The starting design is a 120-residue nanobody (VHH) modelled against an autophagy-related protein from Blepharisma stoltei. It sits with its CDR3 loop along a strand of the target, while CDR1 and CDR2 meet the surface to one side. All structures and binding effects here are model predictions, not experimental findings.

Target sequence: MMEFKKEMPEFETRRLEANRLLEVHPTKLPIIVEPISSKNNAYGFIQNRFLVPKNYTFHEFIFHLRRRLELDRTDALYVLVSQKHLPALDRNMISVYGEFQDPDGFLYVNYSSEAILG

Starting design: QVQLQESGGGLVQAGGSLRLSCAASGSISSLEQMGWYRQAPGKEREFVAGIARDGETYYADSVKGRFTISRDNDTVYLQMNSLKPEDTAVYYCAASSWYSPDPSDFGDYWGQGTQVTVSS

The two are predicted to dock like this:
Amino acid sequence: MMEFKKEMPEFETRRLEANRLLEVHPTKLPIIVEPISSKNNAYGFIQNRFLVPKNYTFHEFIFHLRRRLELDRTDALYVLVSQKHLPALDRNMISVYGEFQDPDGFLYVNYSSEAILG
Amino acid sequence: QVQLQESGGGLVQAGGSLRLSCAASGSISSLEQMGWYRQAPGKEREFVAGIARDGETYYADSVKGRFTISRDNDTVYLQMNSLKPEDTAVYYCAASSWYSPDPSDFGDYWGQGTQVTVSS
């Protein structure tokens, strides 16, 4: 499910990398973006390693995610943070990160073309 | 683990052109963004141009229309046309394994820099 954790399987290595990114890029947050499943990977390949400005709203983050996925207005996009949460669109990313970051220091965001609950 | 090597700097007359190159080596399989910054004497380093793995490009307003960034795998190029004395600076190649929608601060790896001097 989490391709990034397969690429960097050691927790301590991920924690050191997240800390390094926060030190080198103090205005940005390390976010991992992945499809929920291979079935939902119909939107194609996307780089899963994002550095998102702390002062972006969640809405602004979603806007850029849609652009990276090359989605138009009619394409469905469902997003979960930490595998089960949908933050309010007007929250700043630093607030979302502070609440939902993984113990390894990354914020994990998953997307799908299909509503999981619907 | 990533090493960046610039080339192509030098002295050129105003109105002239120069092409910078930067080759990445080492653990380069995941480089997502590459680009160029510059620093003139007494000034802060500033973003010039960037390019993502998918070909998306970004330019500072001061160079739009004159500079063109391009990328071939792990080598990035900066074609600089219509050069002005104000373009005189040390140009640094930068790279990162991370994508940022704000390209103004993406560099994780940095080259040593190459001097560009534009004479009037």

Numbering is sequential along each chain and follows no antibody scheme. In CDR3, W98 lies among hydrophobic target side chains, and Y99 pairs its backbone with the target strand at R49 and L51. The binder's acidic E32, D54 and E56 form salt bridges with target R68, and its D108 forms one with target R20. Every substitution is in the binder, and each design is built from and compared with the working design, the best one so far.

The first design is W98Q/P101Y/D108L. W98 rests against target L21, P30, I32, R49, F50, L51 and F106, P101 against target P53, Y56 and H64, and D108 bonds to target R20 and H25. Predicted affinity is much lower, and the binder cannot be placed reliably. Losing a large hydrophobic anchor and a salt bridge together may explain this, although the substitutions cannot be judged separately.

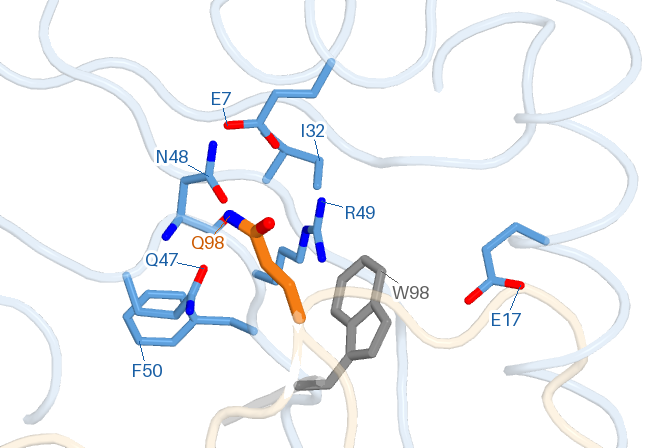
W98Q, with the variant laid onto the earlier design's pose, shows the old side chain in gray, the new one in orange and target residues including I32, R49 and F50 in blue. Dashes in these pictures mark polar contacts in a single prediction; the text follows the consensus of the predictions, so the two can differ.

G107T adds a side chain to a CDR3 glycine that only grazes target V24 and H25. This design is expected to be a weaker binder. Threonine merely brushes H25, so it may restrict the loop's backbone while offering little in return.

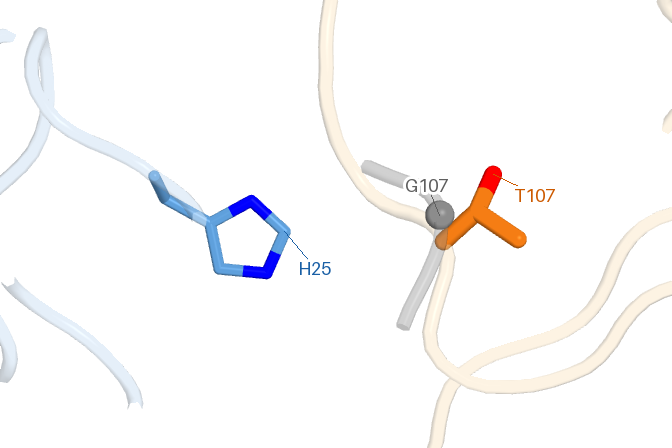
G107T is shown beside target H25.

Y99L replaces the tyrosine that pairs with the target strand and lies against target F50 and R68. Predicted affinity is lower. Leucine keeps the backbone hydrogen bonds and touches target Q47 and R68, but no longer reaches F50. Binder W98 gains contact with target F4, while binder E32 loses its salt bridge to R68. An aromatic ring probably fits between the target's phenylalanine and arginine better than a shorter, branched chain.

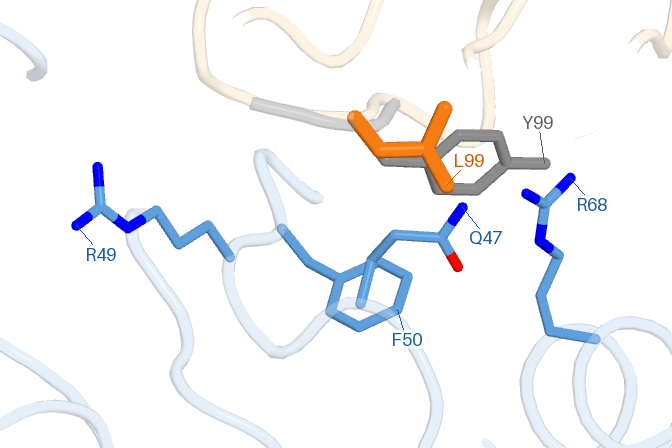
Y99L is shown with target Q47, R49, F50 and R68.

G107H returns to the glycine at the edge of target V24 and H25. The result is expected to bind more weakly. Histidine makes only the same glancing contacts, which do not explain the decline. As with threonine, the loop may prefer glycine's flexibility.

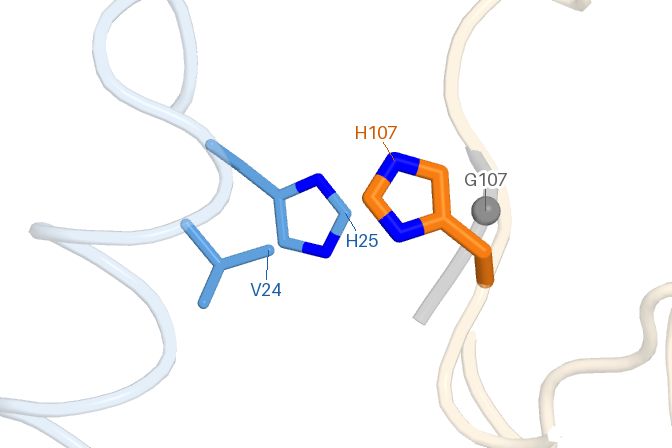
G107H is shown beside target V24 and H25.

E32Q/Y99K/D102S alters the glutamate that contacts target Q47 and R68, the strand-pairing tyrosine, and an aspartate whose backbone bonds to target K28. A much weaker binder is expected, and no dependable pose emerges. Removing two negative charges and adding a positive one plausibly suits this basic surface poorly, and the ring at position 99 is also gone.

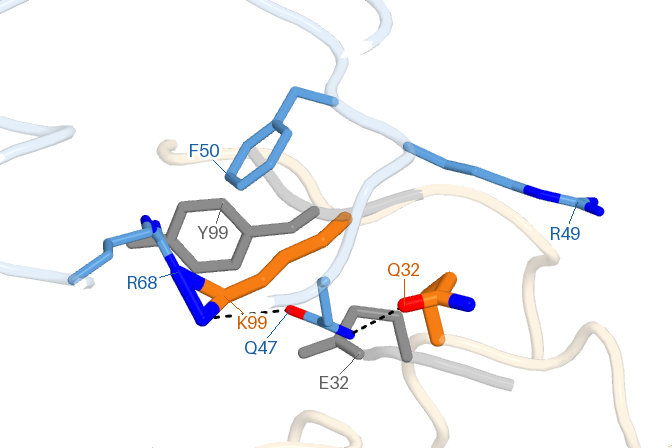
Y99K and E32Q are shown with target Q47, R49, F50 and R68.

Y99F/P101V/D105L/G107I changes CDR3 at the strand-pairing tyrosine, the proline against target P53, Y56 and H64, an aspartate whose backbone bonds to target H25 and K28, and the peripheral glycine. Predicted affinity is far lower, and the binder's position is uncertain. Replacing both a proline and a glycine may reshape the loop, but no single cause can be identified.

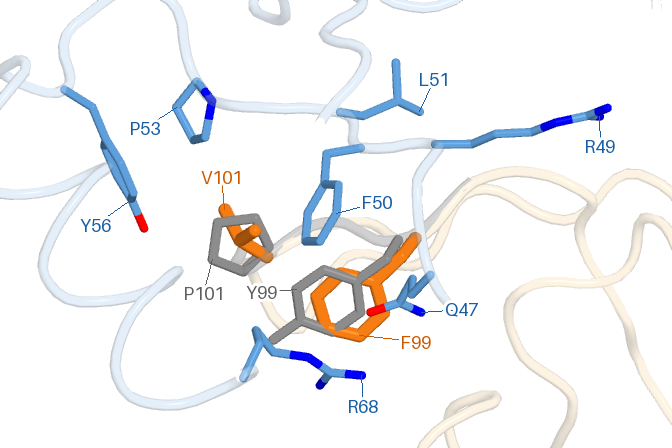
Y99F and P101V are shown with target residues including F50, P53, Y56 and R68.

In D54E/S97G/S100Y/G107W, the original D54 pairs with target R68, and S100 touches and hydrogen-bonds to target K28 and L51. S97 and G107 make only light contact. The design is expected to be a much weaker binder. E54 trades the salt bridge for contact with target I46 and Q47, Y100 meets target H25 and L51, and W107 finds no lasting partner. Links to target R20, K28 and P53 disappear elsewhere in CDR3, suggesting that the loop sits less well.

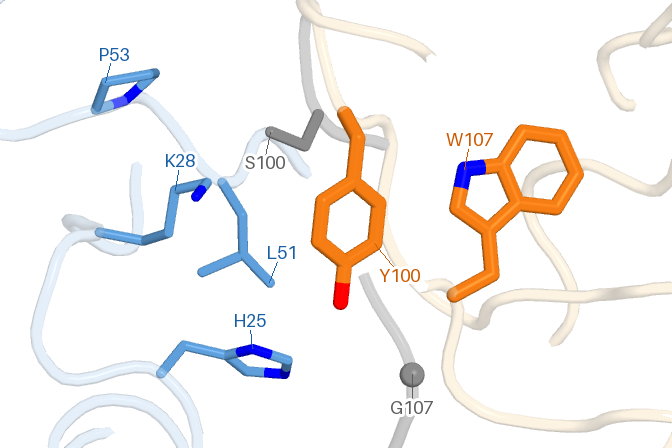
S100Y and G107W are shown with target H25, K28, L51 and P53.

D54A/S100Q/D102E/G107P again changes the aspartate at target R68 and the peripheral glycine, along with two residues that bond to target K28. Predicted affinity falls sharply. Q100 still contacts target K28 and L51, and E102 bonds to target Y56 instead of K28. A54 cannot form a salt bridge, and P107 only skims target H25. The lost charge pair and a stiffer loop are both plausible causes.

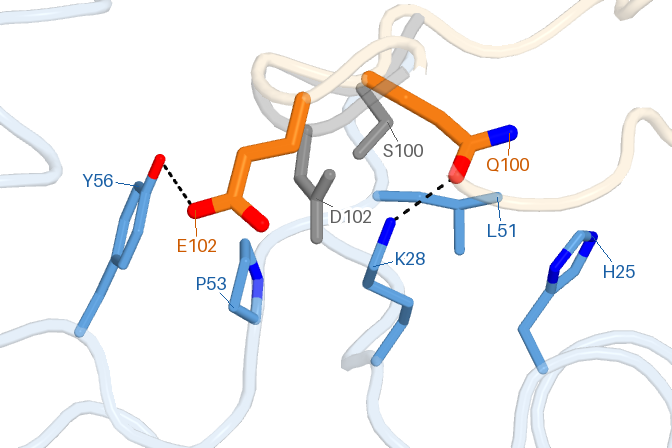
S100Q and D102E are shown with target H25, K28, L51, P53 and Y56.

Y58N/W98F/D108S replaces a CDR2 tyrosine with no regular target contact, the anchoring tryptophan, and the aspartate at target R20 and H25. This is expected to be a weaker binder. F98 occupies the same pocket but misses target P30. S108 keeps the H25 hydrogen bond without the salt bridge, although binder Y109 now bonds to R20. These losses, with reduced contact to target K28 and Q47, probably outweigh the new bond.

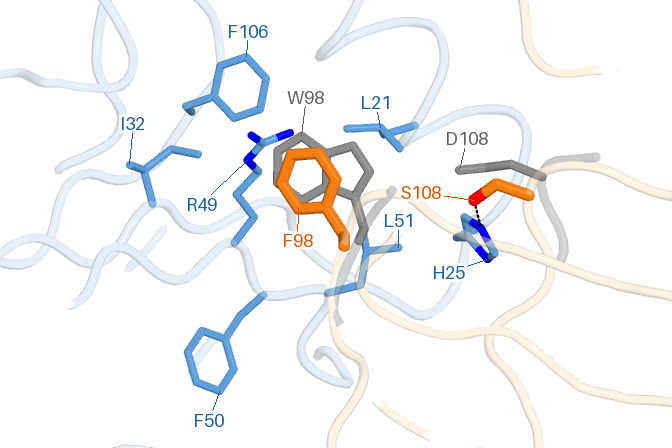
W98F and D108S are shown with target residues including L21, H25, I32 and L51.

S30G/E32N/R53K/F106Y changes the glutamate at target Q47 and R68 and three peripheral binder residues. S30 grazes target Q47 and R49, R53 has no stable contact, and binder F106 grazes target H25 and K28. Predicted affinity is lower. N32 still touches Q47 but loses both the hydrogen bond and the R68 salt bridge. This is the likeliest cost, since the other substitutions add no contacts.

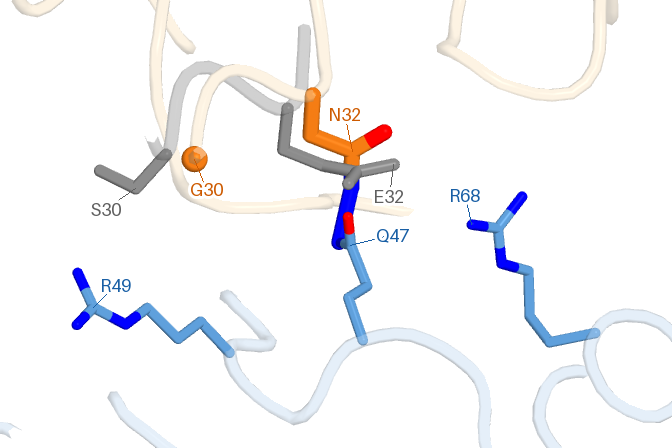
E32N and S30G are shown with target Q47, R49 and R68.

E32N/D54Y/W98Y/S100Y replaces two acidic partners of target R68, the pocket tryptophan, and the serine at target K28 and L51. The design is expected to be a far weaker binder. Y98 stays in the pocket and hydrogen-bonds to target E17, Y100 lies against target H25, K28 and L51, and Y54 touches target F45. Both R68 salt bridges are lost, which may mask any benefit from the new rings.

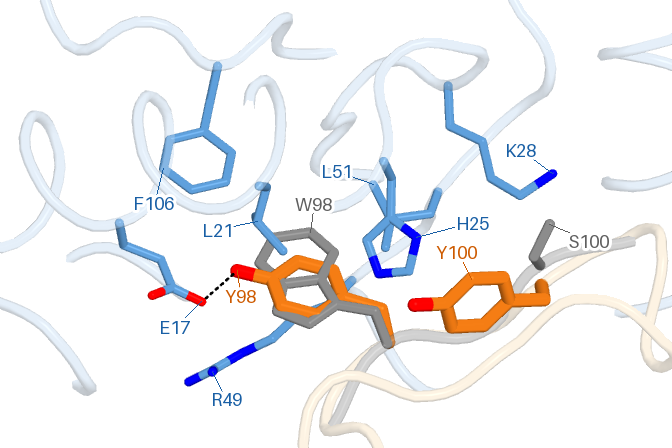
W98Y and S100Y are shown with target residues including E17, L21, H25, K28 and L51.

S29F places an aromatic ring on a CDR1 serine that has no sustained contact with the target. Predicted affinity is higher, and this becomes the working design. F29 settles against target F4, E7, M8 and R49, and binder S30, E32 and S97 all gain polar links to R49. Binder S100 loses its hold on target L51, keeping only a hydrogen bond to K28. Covering an unused, partly hydrophobic patch probably gives CDR1 its own anchor. In this pose, binder W98 also bonds to target E17, and binder E56 no longer holds R68.

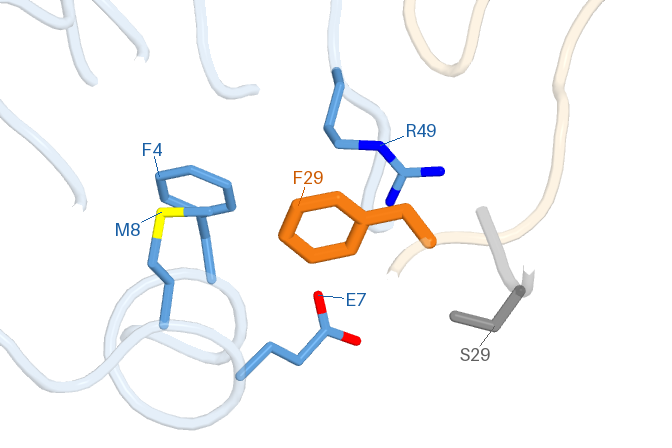
S29F is shown with target F4, E7, M8 and R49, with the old binder laid onto the new pose.

F29S/W98F/P101I/S104K changes the residues at that patch, in the pocket and against target P53, Y56 and H64, plus a serine clear of the target. A weaker binder is expected. S29 only brushes target R49, and F98 loses target E17, P30 and I32. I101 contacts target F50, V52, Y56 and H64 and bonds to the L51 backbone, while K104 makes no steady contact. Giving up the CDR1 anchor probably accounts for part of the decline.

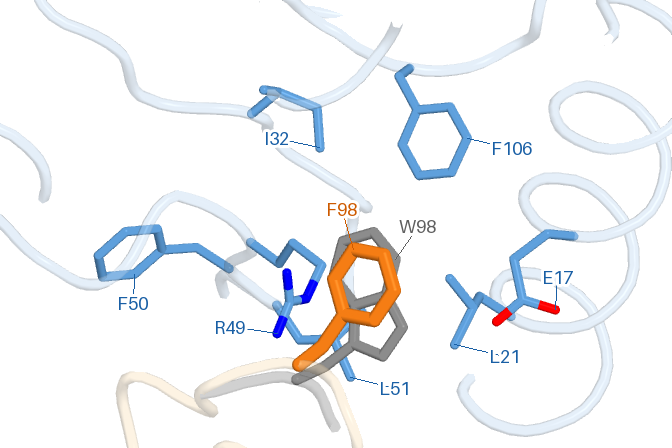
W98F is shown with target residues including E17, L21, I32 and F106.

R53M/P101N/D108L replaces a non-contacting arginine, the proline at target P53, Y56 and H64, and the aspartate at target R20 and H25. Predicted affinity is much lower. N101 retains only Y56, and M53 stays clear of the target. L108 lies against target R20, L21 and V24 but cannot make the aspartate's polar bonds. The added hydrophobic contact appears insufficient to offset the losses at positions 101 and 108.

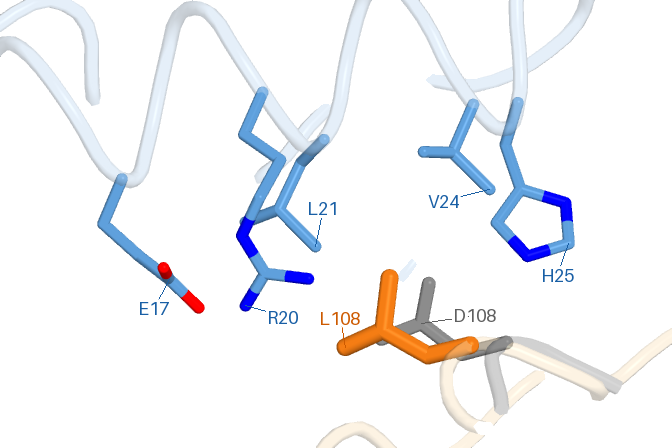
D108L is shown with target E17, R20, L21, V24 and H25.

Q33I/E56S/W98F/G107A changes two residues without steady contacts, the pocket tryptophan, and the glycine near target H25. The design is expected to be a much weaker binder. F98 loses target P30 and the E17 hydrogen bond, and binder R53 comes close to the like-charged target R68. The other new side chains add no contacts. Charge repulsion and the loss of glycine may contribute, but the contacts only partly explain so large a drop.

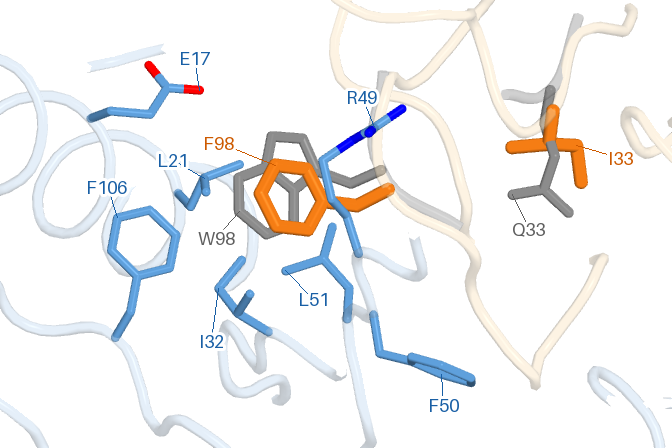
W98F and Q33I are shown with target residues including E17, L21, I32 and L51.

S100F replaces the serine that hydrogen-bonds to target K28. Predicted affinity is essentially unchanged, and the working design stays as it is. The ring lies against target H25, K28 and L51, but the serine's bond is lost, as is the one from the binder's D105 backbone to K28. Added packing and lost hydrogen bonds seem to cancel.

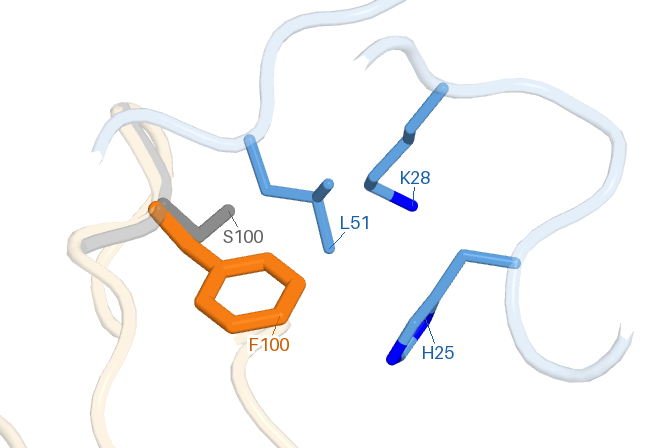
S100F is shown with target H25, K28 and L51.

E56R/W98Y/S100F combines that substitution with a charge reversal at a non-contacting CDR2 position and a change to the tryptophan in the pocket by target E17. It is expected to be a stronger binder and becomes the working design. Y98 hydrogen-bonds to and rests against E17 while keeping target L21, R49, L51 and F106, and F100 again covers target H25, K28 and L51. Binder R56 approaches target R68 and binder D54 approaches target E70, both like-charge pairings. Since S100F alone has little effect, the gain probably involves W98Y, E56R or the combination. Tyrosine's hydroxyl may suit the pocket's acidic rim.

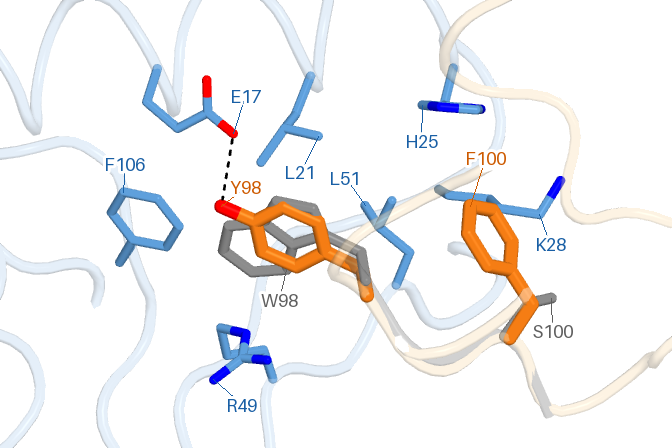
W98Y and S100F are shown with target residues including E17, L21, H25, K28 and L51.

I28Q/F29I/Y98D changes an isoleucine that grazes target E7 and M8, the CDR1 anchor beside it, and the pocket tyrosine. Predicted affinity is far lower. Neither Q28 nor I29 holds the target, and binder S30, E32 and S97 lose their links to target R49. D98 forms a salt bridge with R49 but gives up target E17, L21 and F106. A small charged residue probably fills this pocket poorly, and isoleucine's branching near the backbone may hinder it at position 29.

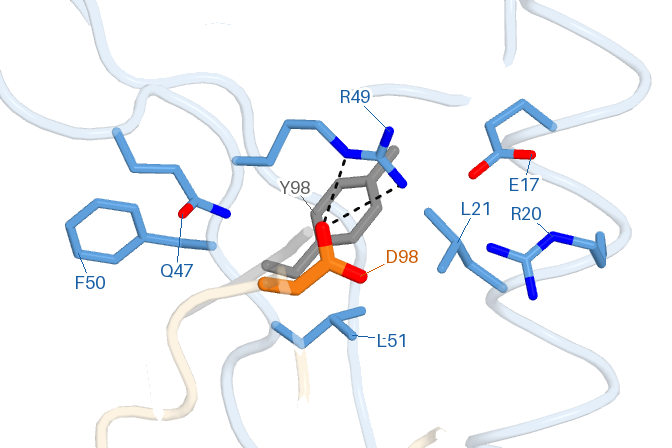
Y98D is shown with target residues including E17, L21, R49 and L51.

F29L/Q33I/A52S/Y58H alters the phenylalanine on target F4, E7, M8 and R49, together with three residues that make no steady target contact. The design is expected to be a stronger binder and becomes the working design. L29 keeps the same partners, and binder S30 gains a hydrogen bond to R49. The other three positions remain off the target, so the contacts say little about the source of the gain. Leucine may fit better, or the other substitutions may support the loops indirectly.

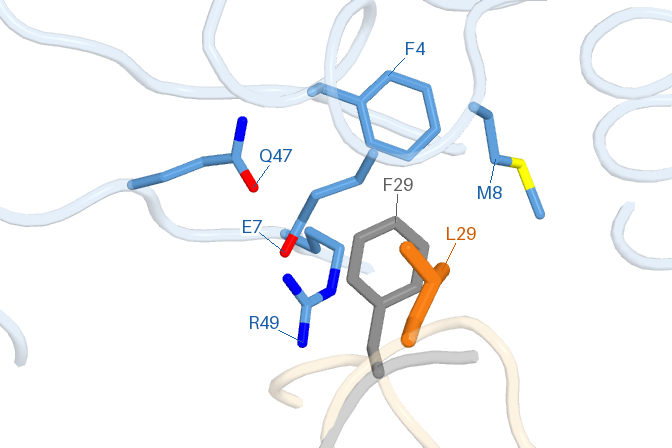
F29L is shown with target F4, E7, M8, Q47 and R49.

This is the best design overall. Relative to the start it carries S29L/Q33I/A52S/E56R/Y58H/W98Y/S100F, and its predicted affinity is much higher. In its confidently modelled interface, binder R56 forms a salt bridge with target E70 and binder D105 with target K28. Like charges remain close between binder R53 and target R49, and between binder D54 and target E70.

Final design: QVQLQESGGGLVQAGGSLRLSCAASGSILSLEIMGWYRQAPGKEREFVAGISRDGRTHYADSVKGRFTISRDNDTVYLQMNSLKPEDTAVYYCAASSYYFPDPSDFGDYWGQGTQVTVSS

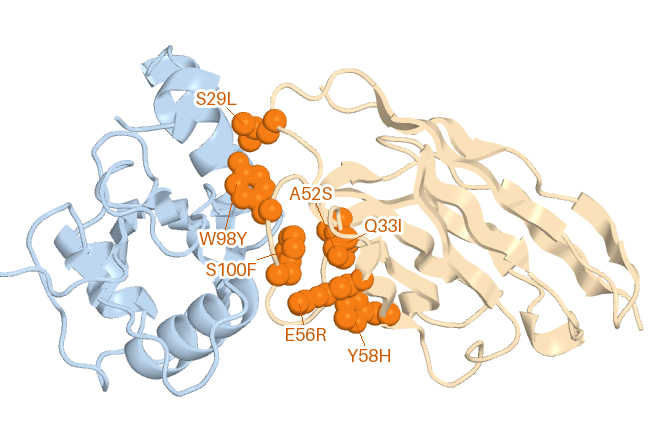
The whole final complex shows the target in pale blue, the binder in pale orange and the side chains that differ from the start as orange spheres.

For this target, the predictions favor a CDR3 that pairs with the strand at R49 and L51, supported by a hydrophobic anchor in CDR1. Binder position 98 suits an aromatic residue able to hydrogen-bond, tyrosine or tryptophan, in the pocket formed by target L21, L51 and F106 with E17 at its rim. Position 99 favors tyrosine against target F50 and R68, position 100 accepts serine or phenylalanine, and the best designs keep proline at 101. Position 29 favors leucine or phenylalanine against target F4 and M8. They also keep the acidic binder residues E32 and D108, which face target R68 and R20.

The predictions argue against replacing the glycine at 107, leaving the patch by position 29 uncovered, or putting a small polar residue at 98. Designs that remove the acidic partners of the target's arginines or carry phenylalanine at 98 also fare poorly, although that evidence comes only from combined substitutions.